# Substitutions in a minibinder against the co-chaperone HscB

Our target is HscB, an Fe-S protein assembly co-chaperone from Phycisphaerae: MDSPLFCGGCHTLHPAEGLNLFQIFEMAPSFDIDQAELRRRYLRSSRAIHPDHNGDSASAAALSLRTSAKLNEAFRVLSNPLSRAEYLLELAGGESSAADKSVPQDVLTRTLMLREEIEEARLAGDAERLQSAGAEVERLRDEALKVVAELARHLPATDLVRKQLRQKLNAVKYYQKLAESL

Our starting design is a 72-residue minibinder: PRLGERADLERFRAEFEAAKERFYPALEDFLIRFLEGEHTPDDSEEQRALARALRFFQEIERELDRLEAREQ

Predicted starting complex, target first:
């Protein structure tokens, strides 16, 4: 099997340095991907880079381990739509979550008010209020995910669109954390 | 209403916006700790203080909006 990571003709591994995660699977960068094809390519590549077959030296064994780690990372990141959107944003030159944690002020106020409502509902033992807060959290999260998908489909886009995507990805993290606290 | 002239009202709006701008970083810092799972024993008390402050800013903003509408 020939691939960006493996030469089928000489049975050697190619260094993974300089490949983006989509290139590892010979896929175009896109938010919309064929998940079944991604999985098929992952499994096929995983078998081809088995460390035992070419590991006569420490260098060859080390390359096999690094290549396997890179393959697993690529599959994990691309399989999940949120981490896929994060990666596409970074690939387009946008800010990471570590570099830009900002959200619009209304996300901060909604999160604060929902945390208050959840805490008050729990102290009162009010199951209906807690269920209503949970439904609102899920509505906000689902709405934000739809916006993430729409913005990510337009990447690399403008600086404004990349900033909007950064902020929406950050908002999803708030709403996911609220959902976990229910 | 004792706020007086348009210039006084504009000054109060500016001071209000400055105070609000100082509030939001504190709220963001608290919520980033929540997001990252960095809990303190006093999280509920700090949260209630932030919520009271937010409600106070919302009340002030509504009053300023009403007064500014009268001045038009």
């Amino acid at each position: 099997m020939d691939s960006p990571l493996f030469c089928g003709g000489c049975h050697t591994l190619h260094p993974a340095e300089g490949l983006n995660l989509f290139q590892i699977f010979e896929m175009a960068p896109s938010f919309d991907i064929d998940q079944a094809e991604l999985r098929r390519r992952y499994l096929r590549s995983s078998r081809a880079i088995h460390p035992d077959h070419n590991g006569d030296s420490a260098s060859a064994a080390a390359l096999s381990l690094r290549t396997s780690a890179k393959l697993n990372e690529a599959f994990r990141v691309l399989s999940n739509p949120l981490s896929r959107a994060e990666y596409l944003l970074e690939l387009a030159g946008g800010e990471s979550s570590a570099a830009d944690k900002s959200v619009p002020q209304d996300v901060l106020t909604r999160t604060l008010m929902l945390r208050e409502e959840i805490e008050e509902a729990r102290l009162a033992g009010d199951a209906e209020r807690l269920q209503s807060a949970g439904a609102e959290v899920e509505r906000l999260r689902d709405e934000a995910l739809k916006v993430v998908a729409e913005l990510a489909r337009h990447l690399p886009a403008t600086d404004l669109v990349r900033k909007q995507l950064r902020q929406k990805l950050n908002a999803v993290k708030y709403y996911q954390k609220l959902a976990e606290s229910l | 209403p004792r706020l007086g002239e348009r210039a006084d009202l504009e000054r109060f709006r500016a001071e209000f916006e400055a105070a609000k701008e100082r509030f939001y970083p504190a709220l963001e810092d608290f919520l980033i700790r929540f997001l990252e799972g960095e809990h303190t024993p006093d999280d509920s008390e700090e949260q209630r203080a932030l919520a009271r402050a937010l409600r106070f800013f919302q009340e002030i903003e509504r009053e300023l909006d009403r007064l500014e509408a009268r001045e038009q």

The site is mostly helical. One stretch of the target, from Q105 to E119, presents hydrophobic L108, L112 and M113 alongside charged R115, E116 and E119. The target's K173, Y174, K177 and L178 and a loop carrying K101 complete the surface, and the binder meets it with two helices.

Every structure and every change in binding here is computed, and none is confirmed by measurement. Each step makes substitutions in the binder and is compared with the parent sequence, meaning the best design up to that point.

## Y24N + I32W

We begin on the binder's first helix, where Y24 rests against the target's Q105 and T109, and I32 against its K101. The Y24N + I32W mutant should bind far less avidly than the parent sequence, so we keep the starting design.

N24 hydrogen-bonds to Q105 but leaves T109, while W32 still touches K101. Elsewhere, the binder's F30 reaches the target's L112, but its L50 and L54 lose that leucine and its E36 loses a salt bridge. A small amide may be a poor replacement for an aromatic ring, though either substitution could be responsible.

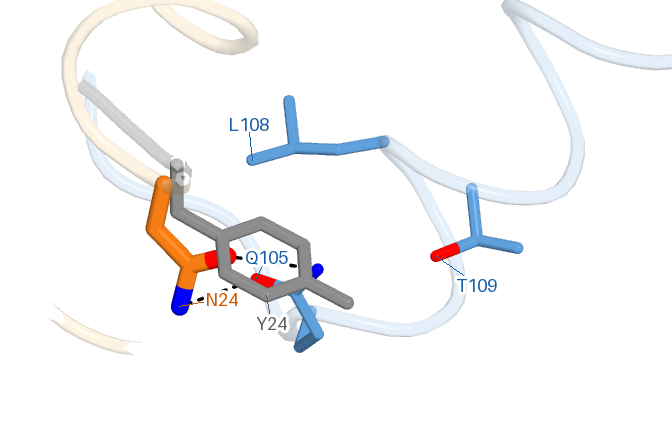
Y24N beside the target's Q105, L108 and T109, with the old side chain gray, the new one orange and target residues blue. Throughout, dashed lines are the polar contacts of just the one model drawn; the text goes by what most predictions agree on, which may be fewer bonds.

## L50R

On the second helix, L50 lies against the target's L112. Predicted affinity following L50R turns out essentially unchanged, and the parent sequence stays.

R50 still contacts L112, presumably through the hydrocarbon part of its side chain. The binder's R48 also picks up a salt bridge to the target's E119, with no evident benefit.

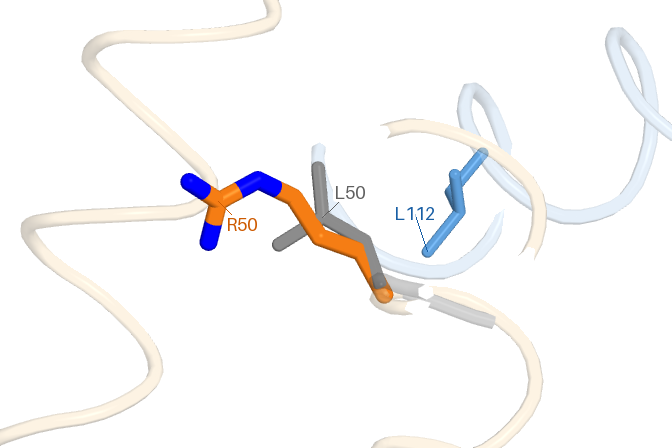
L50R next to the target's L112.

## E28F + A51M

E28 touches the target's L108, and A51 sits against its L112 and E116. With E28F + A51M, binding is expected to stay level with the parent sequence, and neither substitution is kept.

F28 adds contact with K101 and M51 with M113, while the binder's Q47 stops packing against E116. There seems to be room for larger side chains here, but little reward for filling it.

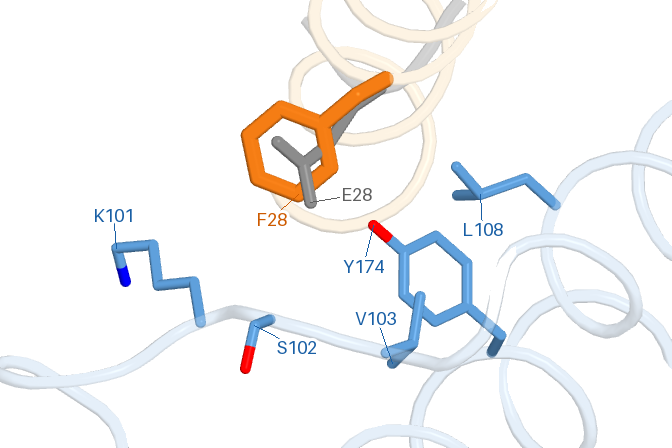
E28F with the target's K101, S102, V103, L108 and Y174.

## F34W

F34 nestles among the target's T111, R115, K177 and L178. The F34W mutant is predicted to bind more avidly, and it becomes our parent sequence.

W34 has the same neighbors. The binder's L35 now reaches K177 as well, while its Q47 and A51 let go of E116. An indole may sit well against the long arginine and lysine side chains, but the contacts alone do not explain the gain.

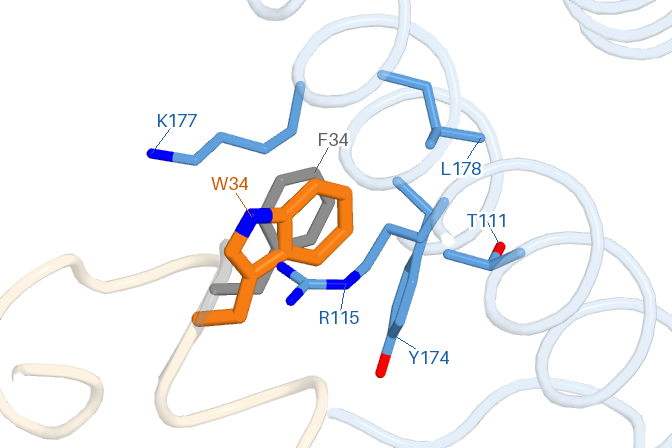
F34W among the target's T111, R115, Y174, K177 and L178.

## D43Q

D43, on the second helix, has no lasting contact with the target. Computed affinity following D43Q comes out about the same, so we stay with the F34W design.

Q43 makes no lasting contact either, which probably explains why removing the charge matters so little.

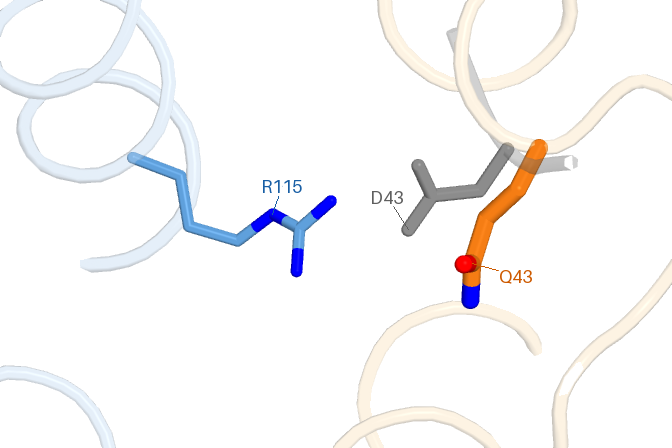
D43Q, with the target's R115 nearby.

## Y24G + I32R

We return to Y24, against the target's Q105 and T109, and I32, against its K101. For Y24G + I32R, binding is expected to decrease, and the pair is set aside.

G24 only grazes Q105, R32 stays on K101, and the binder's L31 loses the target's Y174. Glycine removes the ring and tends to destabilize helices, while arginine brings a positive charge toward a lysine. Either could contribute.

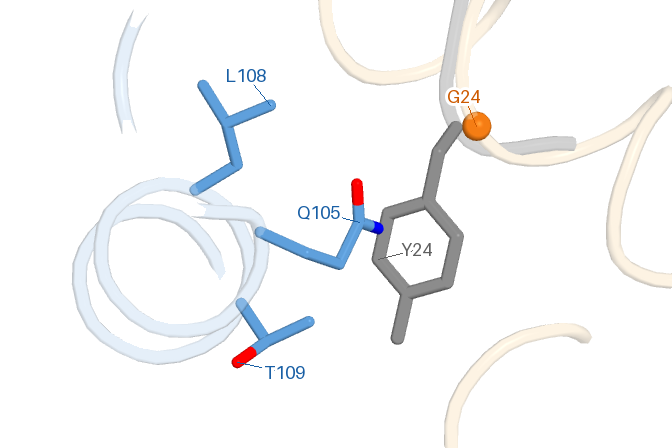
Y24G with the target's Q105, L108 and T109.

## Y24R + Q47E

Here the same tyrosine changes together with Q47, which lies along the target's R115 and hydrogen-bonds to it and to E119. The Y24R + Q47E mutant should bind less avidly than the parent sequence, which we retain.

R24 hydrogen-bonds to Q105 and the backbone of V103 and touches L108, but gives up T109. E47 packs against L112 and E116 and forms a salt bridge with R115, at the price of sitting near the negative charges of E116 and E119. The new polar bonds apparently fail to offset the lost ring, the repulsion, or both.

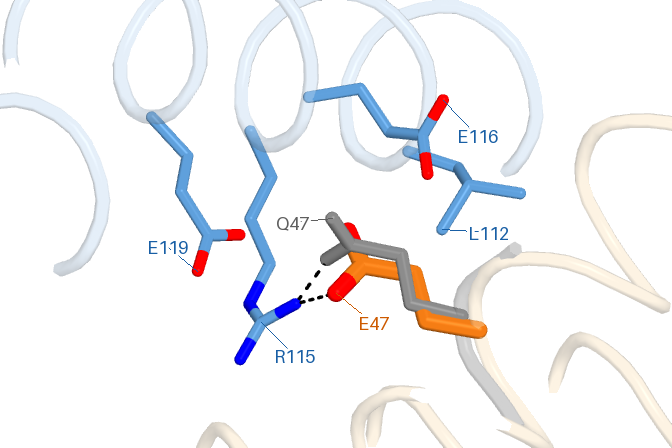
Q47E among the target's L112, R115, E116 and E119.

## A26E + A53E

A26 and A53, one on each helix, make no sustained contact with the target. Predicted affinity following A26E + A53E is little changed, and we carry neither forward.

The glutamates stay clear of the target too, so their charges probably just face solvent.

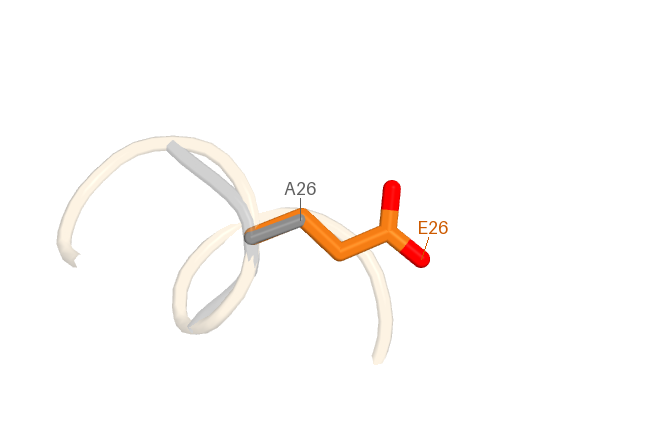
A26E, with no target residue close enough to be drawn.

## L27W + L31M

Now we take two leucines in the middle of the interface. L27 touches the target's L108 and L112, and L31 touches its L108, T111 and Y174. With L27W + L31M, binding is expected to fall sharply, so both leucines stay.

The modelling finds no reliable bound arrangement, leaving us without new contacts to read. Tryptophan may be too bulky for this spot, but we cannot separate its effect from that of the methionine.

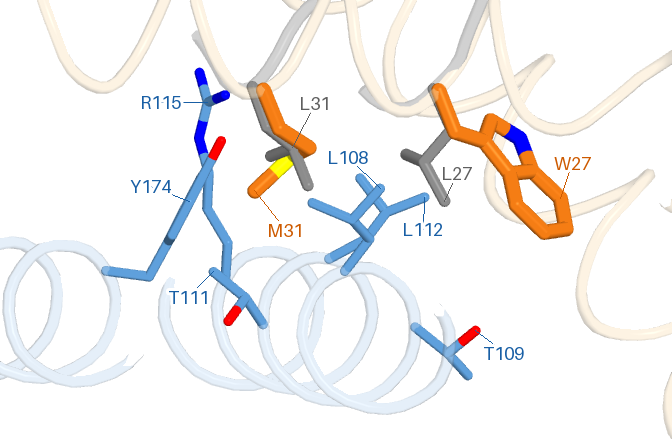
L27W and L31M with the target's L108, T109, T111, L112, R115 and Y174.

## E36K + Q47E

E36 forms a salt bridge with the target's K101, and Q47 hydrogen-bonds to its R115 and E119. The E36K + Q47E mutant should bind about as well as the parent sequence, and is not adopted.

K36 drifts out of contact. E47 again pairs with R115 while lying close to E116, and the binder's R55 loses its salt bridge to E116. Attraction and repulsion may roughly cancel. Since Q47E is tolerated here, Y24R becomes the likelier cause of the earlier loss.

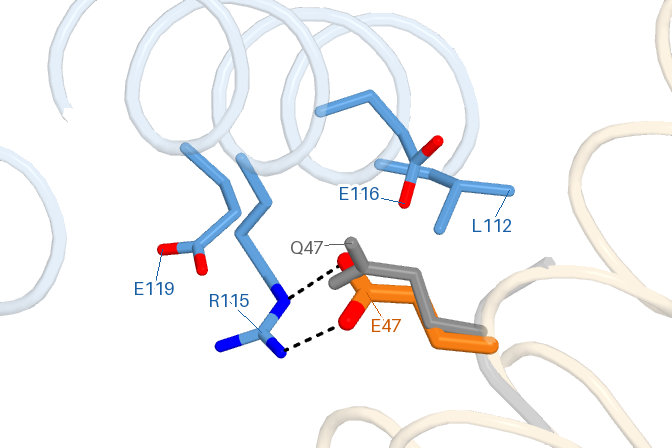
Q47E beside the target's L112, R115, E116 and E119.

## L35A + E36Q

L35 spans the target's K173, Y174 and K177, while its neighbor E36 pairs with K101. Computed affinity following L35A + E36Q turns out much lower, and the parent sequence stands.

A35 reaches only Y174, and Q36 hardly brushes K101. We have just seen that salt bridge go without apparent cost, so suspicion falls on the alanine, which is too short to cover the hydrocarbon stems of K173 and K177.

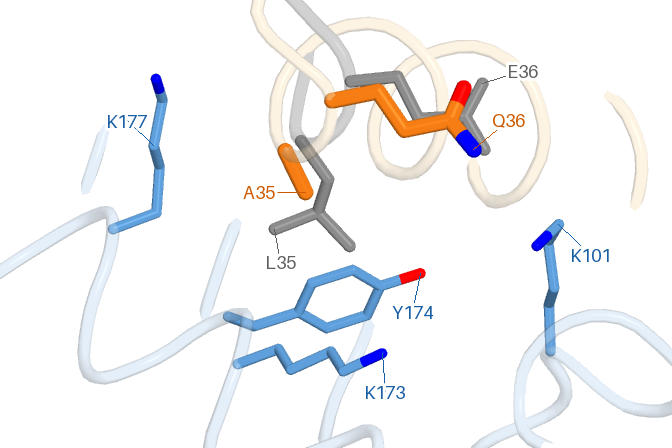
L35A and E36Q with the target's K101, K173, Y174 and K177.

## E28Q + W34L

E28 touches the target's L108, and W34 sits among its T111, R115, K177 and L178. For E28Q + W34L, binding is expected to hold roughly level, so we keep the parent sequence.

Q28 stays on L108, but L34 retains only R115. The binder's Q47 and A51 regain the target's E116, while its R55 loses that salt bridge and its F30 leaves R115. These contacts do not explain why so much packing is dispensable, and they warn us against reading F34W as simply a matter of size.

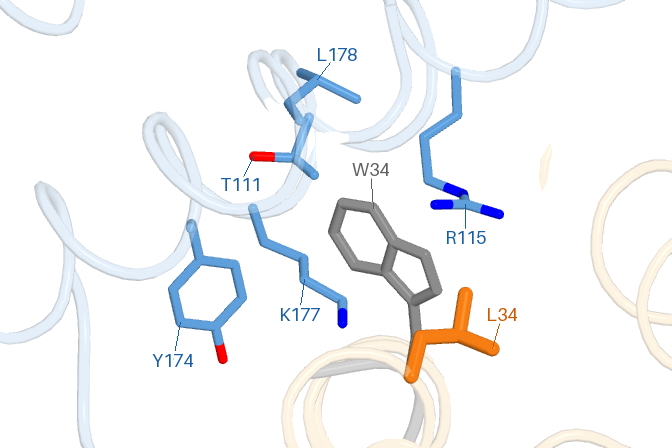
W34L with the target's T111, R115, Y174, K177 and L178.

## E36V

This step changes only E36, the salt-bridge partner of the target's K101. The E36V mutant should bind much as the parent sequence does, and we leave it behind.

V36 makes no persistent contact, while the binder's Q47 and A51 return to the target's E116. The bridge seems to be worth little, as is common for charge pairs exposed to water.

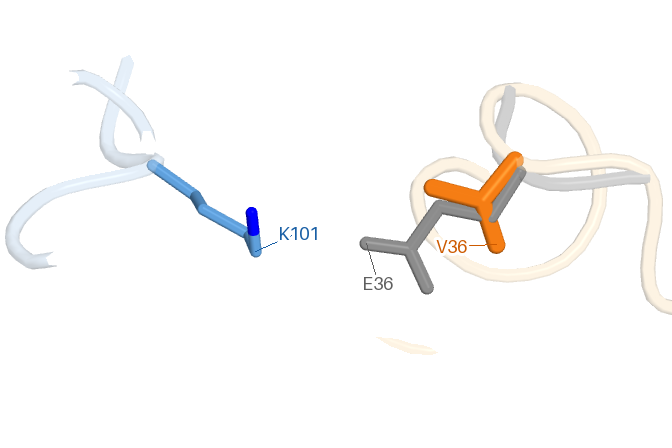
E36V near the target's K101.

## Y24F

Next Y24, lying against the target's Q105 and T109, loses just its hydroxyl. Predicted affinity following Y24F is about the same, and the tyrosine stays.

F24 keeps both contacts. Every variant that removes the ring has fared worse, though always with a second substitution, so we infer that the ring matters and the hydroxyl does not.

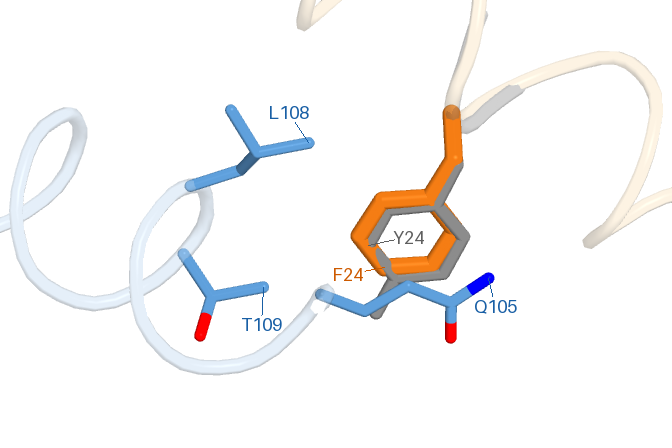
Y24F against the target's Q105, L108 and T109.

## L27E

L27 sits against the target's L108 and L112. With L27E, binding is expected to weaken, so we keep the leucine.

E27 hydrogen-bonds to Q105 and T109, including the backbone of T109, and holds L108 but loses L112. The binder's F30 and L31 move onto L112, while its Y24, I32 and R55 shed contacts. Taking a carboxylate out of water probably costs more than the new hydrogen bonds repay.

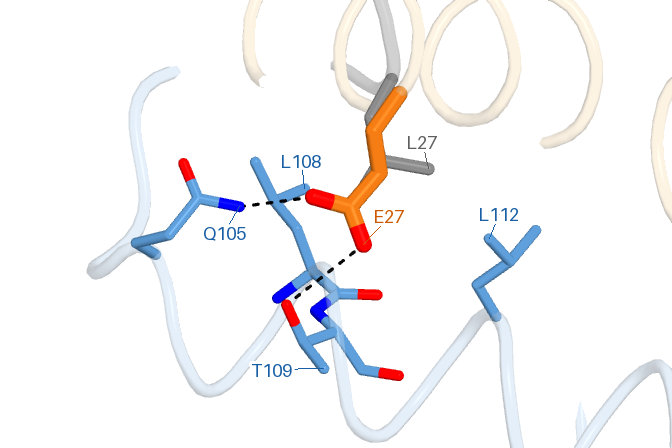
L27E with the target's Q105, L108, T109 and L112.

## L31I

L31 contacts the target's L108, T111 and Y174. The L31I mutant should bind less avidly than the parent sequence, and is dropped.

I31 touches the very same residues, so the contacts offer no explanation. Isoleucine branches closer to the backbone, which may spoil a close fit or suit the helix less well.

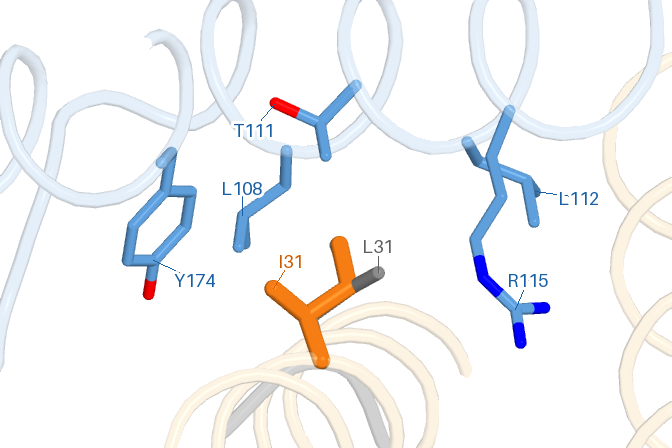
L31I among the target's L108, T111, L112, R115 and Y174.

## Q47L + A49R

Q47 hydrogen-bonds to the target's R115 and E119, while A49 has no regular contact. Computed affinity following Q47L + A49R turns out higher, and this becomes the parent sequence.

L47 gives up the hydrogen bonds and packs along R115, E116 and E119, and the binder's A51 regains E116. Charged residues have hydrocarbon stems, and leucine may profit by covering them. R49 stays off the target, but it could help through helix stability or overall charge, so we cannot credit the leucine alone.

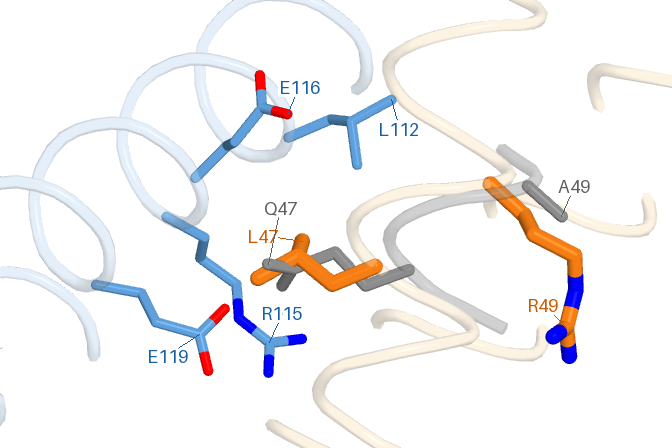
Q47L and A49R with the target's L112, R115, E116 and E119.

## E28S + I32Q

E28 touches the target's L108, and I32 its K101. For E28S + I32Q, binding is expected to stay level with the new parent sequence, which we keep.

Both contacts survive. Q32 adds a hydrogen bond to the target's Y174, and the binder's L35 picks up K173. These two positions appear to accept polar side chains readily.

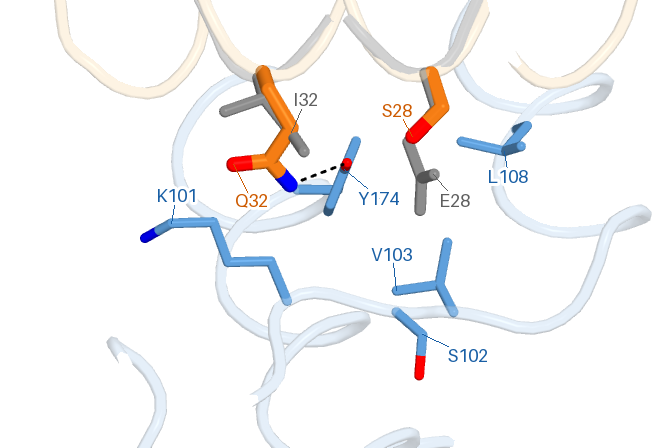
E28S and I32Q with the target's K101, S102, V103, L108 and Y174.

## The resulting design

The best design overall carries F34W + Q47L + A49R: PRLGERADLERFRAEFEAAKERFYPALEDFLIRWLEGEHTPDDSEELRRLARALRFFQEIERELDRLEAREQ

It is predicted to bind far better than the starting design, and its interface is modelled with confidence. On the second helix, S44 now hydrogen-bonds to the target's E119, and R55 touches M113 while pairing with E116.

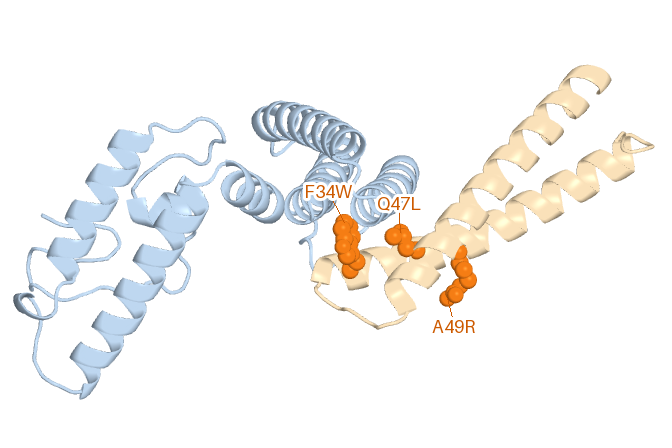
The whole final complex, with the target pale blue, the binder pale orange and side chains that differ from the start as orange spheres.

## What this target wants from a binder

The predictions favor well-fitted nonpolar packing from the binder's first helix. That means leucines at 27 and 31 around the target's L108, probably an aromatic ring at 24 over its Q105 and T109, and probably a leucine at 35 against its Y174 and K177. At 34 they prefer tryptophan to phenylalanine, although leucine holds level when paired with E28Q.

On the second helix, they favor leucine at 47 along the target's R115, E116 and E119, tested only together with arginine at 49. The binder's L54 covers the target's T109, L112 and M113, but is never varied. Positions 26, 28, 36, 43, 50, 51 and 53 look tolerant of the substitutions tried, and 32 accepts glutamine.

The predictions argue against a negative charge at 27, isoleucine at 31, and L27W + L31M together, and probably against shortening 35 or removing the ring at 24. Extra hydrogen bonds and salt bridges bring no clear predicted gain here, so do not trade away central packing to get them.